Biochemist: The target is an actinomycete RNA polymerase sigma factor 70 region 4 type 2 domain-containing protein, possibly just one domain of it: MDEPLLLAEEHRQVLDALARLTPRQREVLVLRYWSELTEAQIAEALGVSRGTVKSTASRALVTLEKLLEAAR

The starting binder is a nanobody, numbered sequentially rather than by an antibody scheme: QVKLEESGGGSVQAGGSLRLSCAASGHTFSLYYMGWFRQVPGKEREGVARISVFSGRTWYADSVRDRFTISQDNAKNTVYLQMNSLKLEDTAIYYCTLSNILAVVLGGNKRVWGQGTQVTVSS

In silico complex, binder last:
Amino acid sequence: MDEPLLLAEEHRQVLDALARLTPRQREVLVLRYWSELTEAQIAEALGVSRGTVKSTASRALVTLEKLLEAAR
Amino acid sequence: QVKLEESGGGSVQAGGSLRLSCAASGHTFSLYYMGWFRQVPGKEREGVARISVFSGRTWYADSVRDRFTISQDNAKNTVYLQMNSLKLEDTAIYYCTLSNILAVVLGGNKRVWGQGTQVTVSS
Repeated sequence: MDEPLLLAEEHRQVLDALARLTPRQREVLVLRYWSELTEAQIAEALGVSRGTVKSTASRALVTLEKLLEAAR
Repeated sequence: QVKLEESGGGSVQAGGSLRLSCAASGHTFSLYYMGWFRQVPGKEREGVARISVFSGRTWYADSVRDRFTISQDNAKNTVYLQMNSLKLEDTAIYYCTLSNILAVVLGGNKRVWGQGTQVTVSS
């Protein structure tokens, strides 16, 4: 079985950081990682360019790293 | 495009030690787990040890706890598995793995696997 209790606090910190993203940033990450869509599929779903999806995802990840670093 | 390169396997007598290394390349995000699975031929792979590269938190299978230590060198994007007090039952192919923490948290779970390195413990 996985080690859920030992990592639960880290997963909660990640979820809390996700909640602090803009709605669009969070939407892009959820579509990419939970729904497992490609950049092209996300672009189609959101009605934006693939470049916009890529830049939005990049900024979201940078913001997540900053939030998680600050919480350590 | 993430690639894992393992090294450090080999043969050793029971009671001895080995250190495995795994270098990761091609990733652009810092929130990931790295770890080791092992497989005895004819059996399923089993988890051995895992580290969150971001937080440093570790996990160990009960069968290796207190004998094996996983650690990291972030400057080299490398994790190590120090295996002490080796036993015959530790003989296996050891695979390095990497998982994106976001994927794990959000319900996806795709691991990247290394090629495997043989560890053989003899009496």

Where does it sit?

Structural biologist: On a mostly helical surface. Its CDR3 loop lays L102, V105 and L106 against a hydrophobic patch that includes the target's V14, L15, L18, V30, Y33, W34 and L64. CDR1 reaches target L7, H11, L61, E65 and L68, while CDR2 meets E3, E10, L68 and R72. All the structures and binding outcomes here are computed predictions, with no experimental measurement behind them.

Biochemist: What does L102M/G107S/G108P do in CDR3?

Structural biologist: Predicted binding is weaker, and no reliable pose emerges. L102 had rested on target L18, Y33 and L64. Serine and proline may restrict a loop that glycine kept flexible, but the three substitutions can't be separated. The starting sequence remains our working design, the one each round builds on.

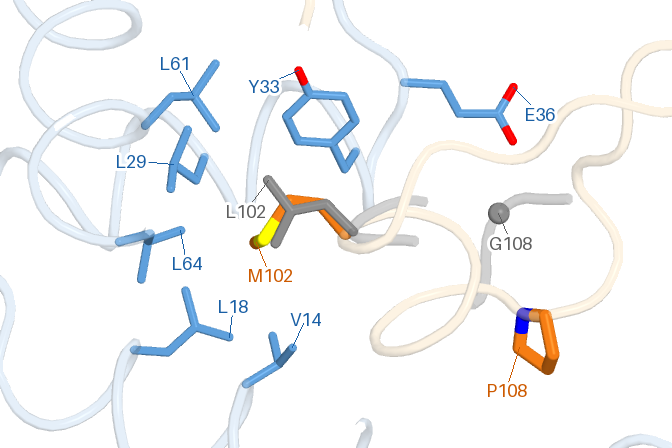
L102M and G108P near target L18, Y33, E36 and L64, with old side chains gray, new ones orange and target residues blue. The close-ups each come from a single predicted structure, whose polar contacts are dashed; only those that persist from model to model count as bonds in the text.

Biochemist: And F54K/K110R?

Structural biologist: The pair weakens predicted binding and leaves the pose uncertain. In CDR2, F54 lay against target L68 and R72, where lysine could meet a like charge. Arginine could in principle keep K110's salt bridge to target E36. Neither is kept.

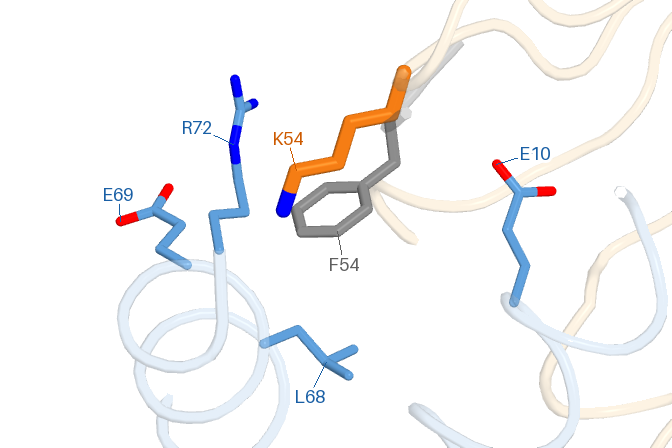
F54K beside target L68, E69 and R72.

Biochemist: What about F54Q/W59K, both in CDR2?

Structural biologist: Weaker predicted binding, again without a dependable pose. W59 had packed against target E3 and hydrogen-bonded to it. Losing two aromatic surfaces together may be the cost, and the working design stays.

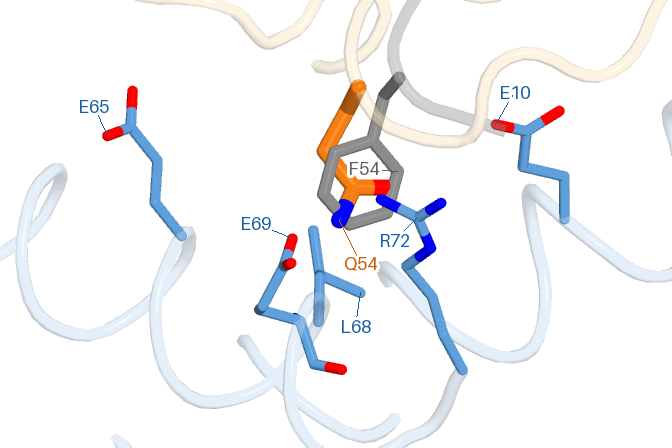
F54Q near target E65, L68 and R72.

Biochemist: How does R50N/L106F fare?

Structural biologist: Predicted binding is about the same, so neither is adopted. F106 keeps leucine's contacts with target L18, V30 and W34 and adds Y33. In CDR2, the shorter N50 gives up arginine's packing on target E3 and only grazes P4. A gain and a loss may cancel.

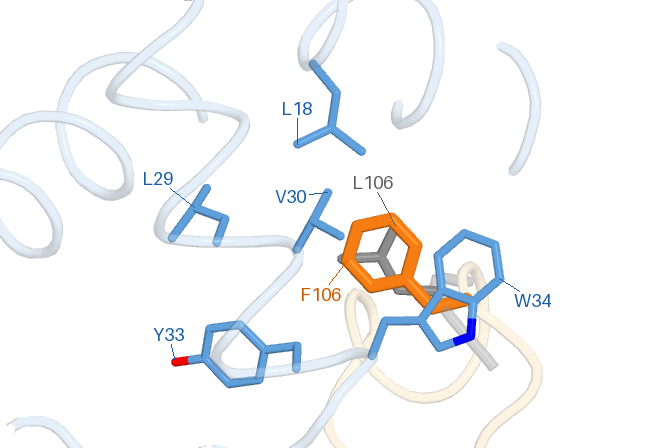
L106F among target L18, V30, Y33 and W34.

Biochemist: And F29S/G108N?

Structural biologist: Predicted binding is stronger, and this becomes the working design. G108 hardly touched the target, whereas asparagine's amide hydrogen-bonds to target E36 and the backbone of target Y33. Those bonds plausibly outweigh CDR1's loss of F29 against target L61, though neither substitution appears alone.

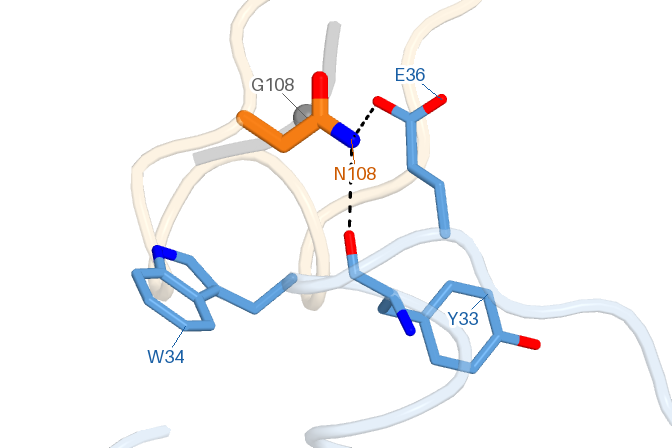
G108N beside target Y33, W34 and E36.

Biochemist: What comes of F54N/S55Q?

Structural biologist: Little change in predicted binding, and neither is kept. N54 only brushes target L68, E69 and R72, which phenylalanine covered. Q55 trades serine's hydrogen bond to target E10 for bonds to Q13 and the L68 backbone, so its longer reach may compensate.

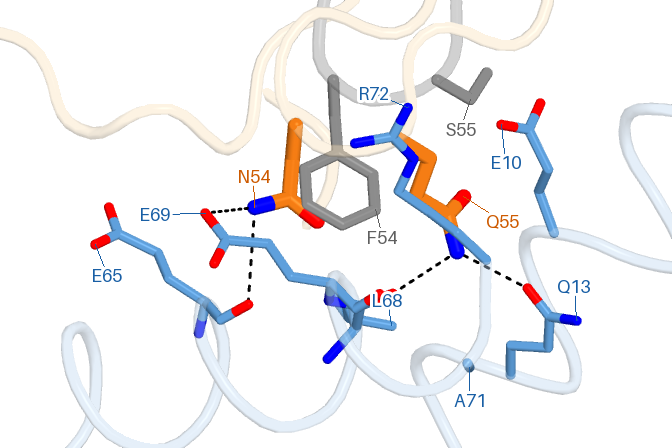
F54N and S55Q near target E10, Q13, L68 and R72.

Biochemist: How about F54W/A103P?

Structural biologist: Predicted binding comes out weaker, so both are dropped. W54 still lies on target L68 and reaches E10, while P103 touches target Y33 as alanine did. Elsewhere, the binder's Y33 loses its hydrogen bond to target H11, and N100 leaves target Y33. The bigger ring or stiffer CDR3 may displace neighbours.

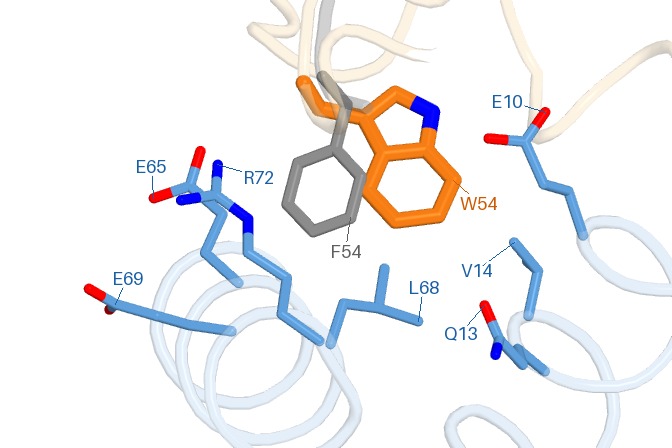
F54W near target E10, L68 and R72.

Biochemist: And Y33D/R50I on the binder?

Structural biologist: Predicted binding holds roughly level, and the working design stands. Both new residues barely reach the target, giving up packing on its L7, the hydrogen bond to H11 and a salt bridge to E3. CDR3 gains contacts with target V14 and L18 but loses others, so the contacts don't fully explain the tolerance.

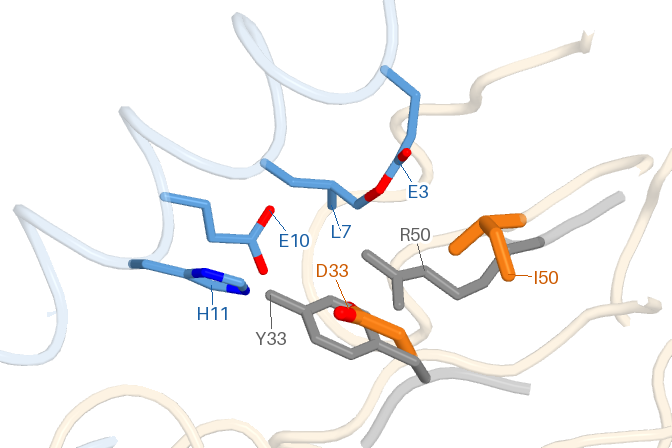
R50I and Y33D facing target E3, L7, E10 and H11.

Biochemist: What happens with L31Y/S52A/R57G?

Structural biologist: Predicted binding is far weaker, with no trustworthy pose, and all three are discarded. In CDR1, L31 fitted against target L64, E65 and L68, where tyrosine may be too large. Alanine cannot make S52's hydrogen bond to target E10, and R57 had no consistent contact to lose.

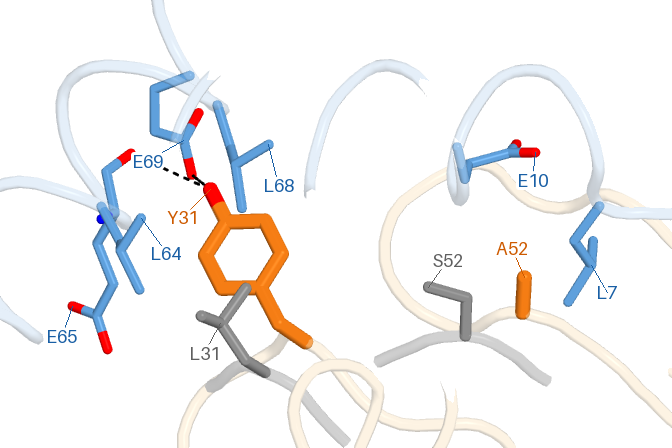
L31Y and S52A near target E10, L64, E65 and L68.

Biochemist: And L31I/V105M?

Structural biologist: These also make predicted binding much weaker, leave the pose unresolved and are set aside. V105 had nestled against target H11, V14 and L15. Both replacements are hydrophobic, so shape probably matters: isoleucine branches nearer the backbone than leucine, and methionine is longer than valine.

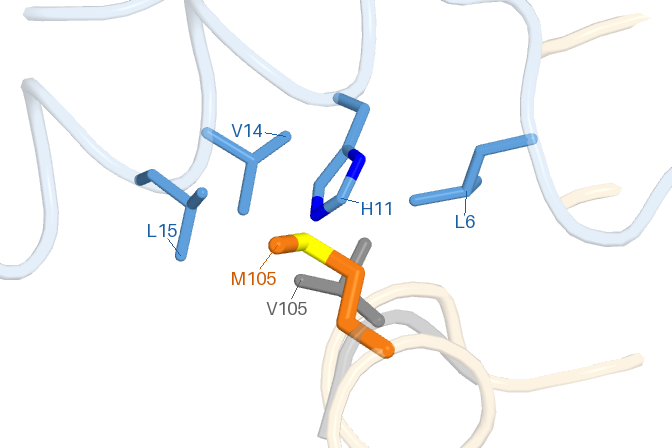
V105M beside target H11, V14 and L15.

Biochemist: What does N100D/L106F/N108T do in CDR3?

Structural biologist: It gives stronger predicted binding, and all three carry forward. F106 spans target L18, V30, Y33 and W34, where leucine by now packed only on V30 and W34. T108 keeps the bond to target Y33's backbone and leans on W34, but loses the bond to E36. D100 rests on target Y33 as asparagine did. Fuller hydrophobic coverage may help, though L106F brought no net gain alongside R50N.

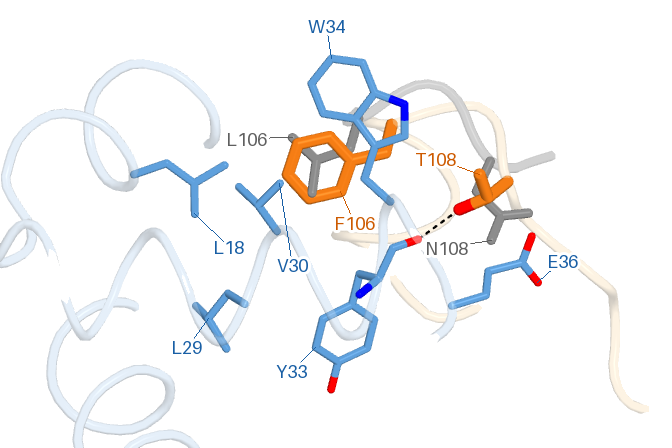
L106F and N108T near target L18, V30, Y33, W34 and E36.

Biochemist: And S52N/V104N/T108N?

Structural biologist: Predicted binding is stronger with these, making a new working design. N108 recovers the hydrogen bond to target E36. N52 gives up serine's bond to target E10, but the binder's R50 now forms a salt bridge there. Position 104 only skims target H11 either way. The new polar pairings may account for the gain.

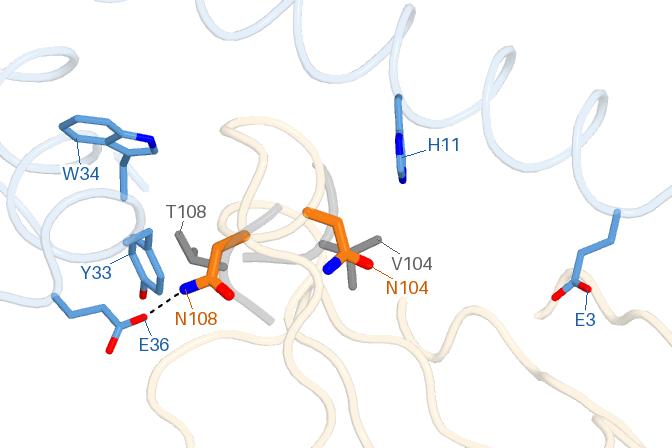
T108N and V104N near target H11, Y33, W34 and E36.

Biochemist: How does S29H/F54N/N104R turn out?

Structural biologist: Weaker in predicted binding, so it isn't kept. H29 adds contact with target Y33 and R104 packs against target H11. However, N54 abandons most of phenylalanine's contact with target E65, L68 and E69, and R50's bridge to target E10 disappears. Those losses may dominate.

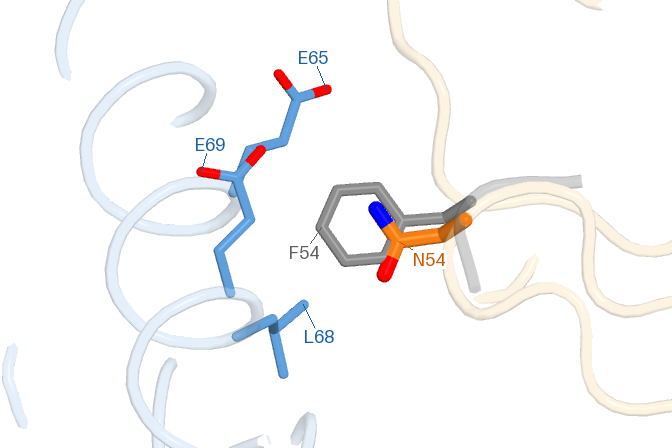
F54N facing target E65, L68 and E69.

Biochemist: What about R50Y/F54G?

Structural biologist: Predicted binding is far weaker, and both are rejected. The nanobody shifts. Y50 meets target P4 instead of bridging E3 and E10, and G54 offers only a backbone hydrogen bond to target R72. Smaller replacements for R50 were tolerated earlier, so tyrosine's bulk or the missing side chain at 54 may matter more than charge.

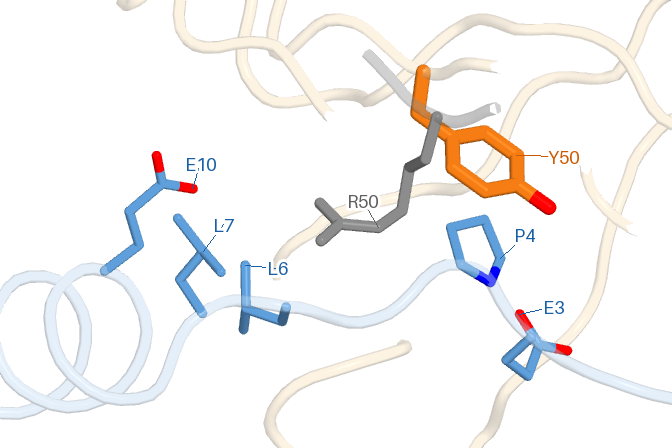
R50Y near target E3, P4, L7 and E10.

Biochemist: And R57I/N108E?

Structural biologist: That pair gives weaker predicted binding and is dropped. I57 touches target L6, just as arginine does in the working design. E108, though, replaces a hydrogen bond to target E36 with a negative charge close to it, making repulsion the likely cause.

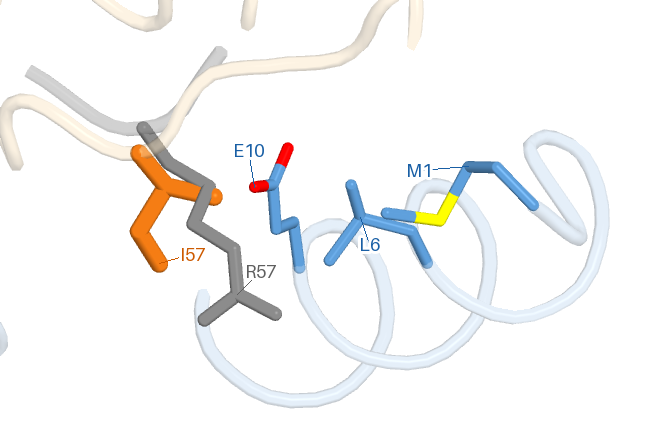
R57I near target M1, L6 and E10.

Biochemist: What follows from F54N/A103S?

Structural biologist: Stronger predicted binding, and both join the working design. N54 trades packing on target E65, L68 and E69 for backbone and side-chain hydrogen bonds to R72, which the binder's S55 now rests against. Position 103 hardly touches target Y33 before or after. F54N made no such bonds in its earlier combinations, so its value seems to depend on context.

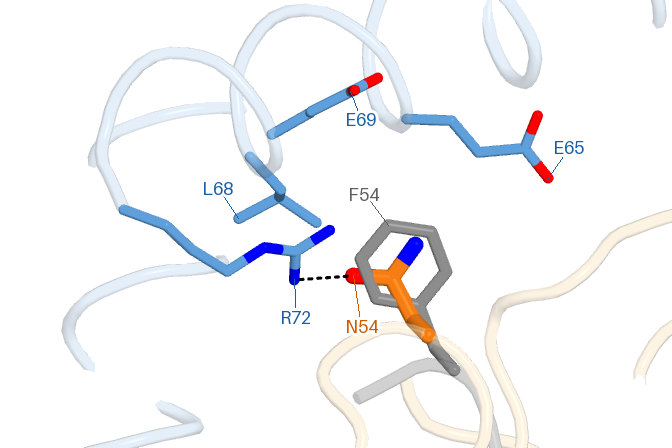
F54N beside target E65, L68, E69 and R72.

Biochemist: How does D100E/V105D do?

Structural biologist: Predicted binding becomes much weaker, no convincing pose remains, and neither is kept. Aspartate at 105 would put a charge where valine met target H11, V14 and L15, which is probably costly. Lengthening D100, which rested on target Y33, may contribute.

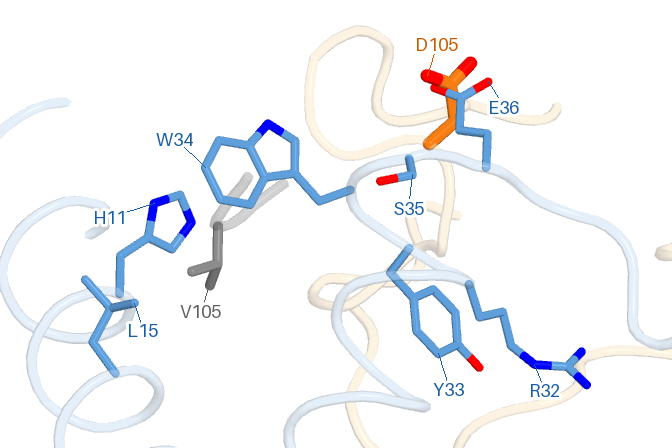
V105D, laid onto the earlier design's pose, near target H11, L15 and W34.

Biochemist: And D100S/L102F?

Structural biologist: Far weaker predicted binding, so both are dropped. S100 still touches target Y33. F102 keeps target Y33 and L64 and reaches V14, L29 and L61, but loses L18, while the binder's S29 comes off target L61. The ring may crowd a space that suits leucine, though the contacts alone don't explain so large a drop.

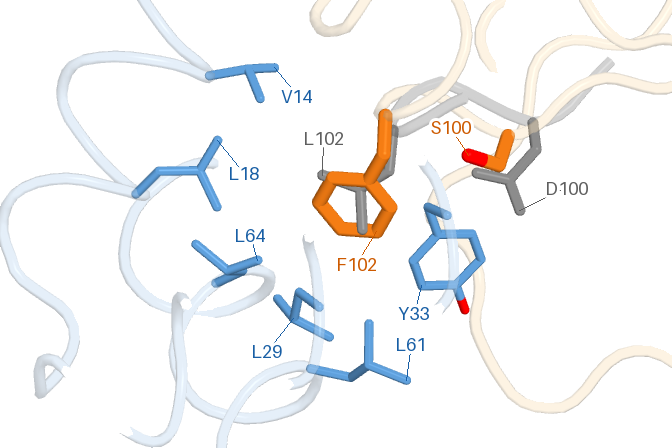
L102F and D100S near target V14, L18, L29, Y33, L61 and L64.

Biochemist: Which design is best overall?

Structural biologist: The one carrying F29S/S52N/F54N/N100D/A103S/V104N/L106F/G108N. Its predicted binding is far stronger than the start's, with a confidently modelled interface: QVKLEESGGGSVQAGGSLRLSCAASGHTSSLYYMGWFRQVPGKEREGVARINVNSGRTWYADSVRDRFTISQDNAKNTVYLQMNSLKLEDTAIYYCTLSDILSNVFGNNKRVWGQGTQVTVSS

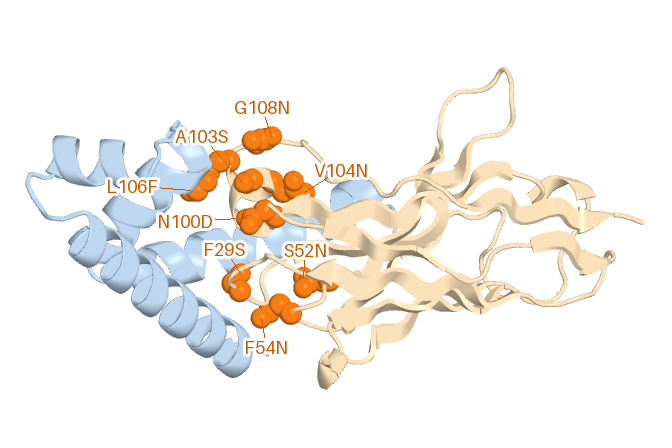
The final complex, with the target pale blue, the binder pale orange and side chains that differ from the start as orange spheres.

Biochemist: So what does this target want from a binder?

Structural biologist: The predictions favor a closely fitted hydrophobic core: leucine at 102 against target L18, Y33 and L64, valine at 105 against H11, V14 and L15, and phenylalanine at 106 against V30, Y33 and W34. Leucine at 31 covers target L64 and E65.

Around that core they favor polar partners: N108 for target E36, S30 for E65 and, in the right context, N54 for R72. R50 and R57 complement the acidic E3, E9 and E10, although R50 can sometimes be replaced at little cost.

Since every substitution came with others, the cautions are inferences. The predictions argue against reshaping 31, 102 or 105, putting a charge at 105, placing an acid at 108 beside target E36, and pairing a bulky ring at 50 with glycine at 54.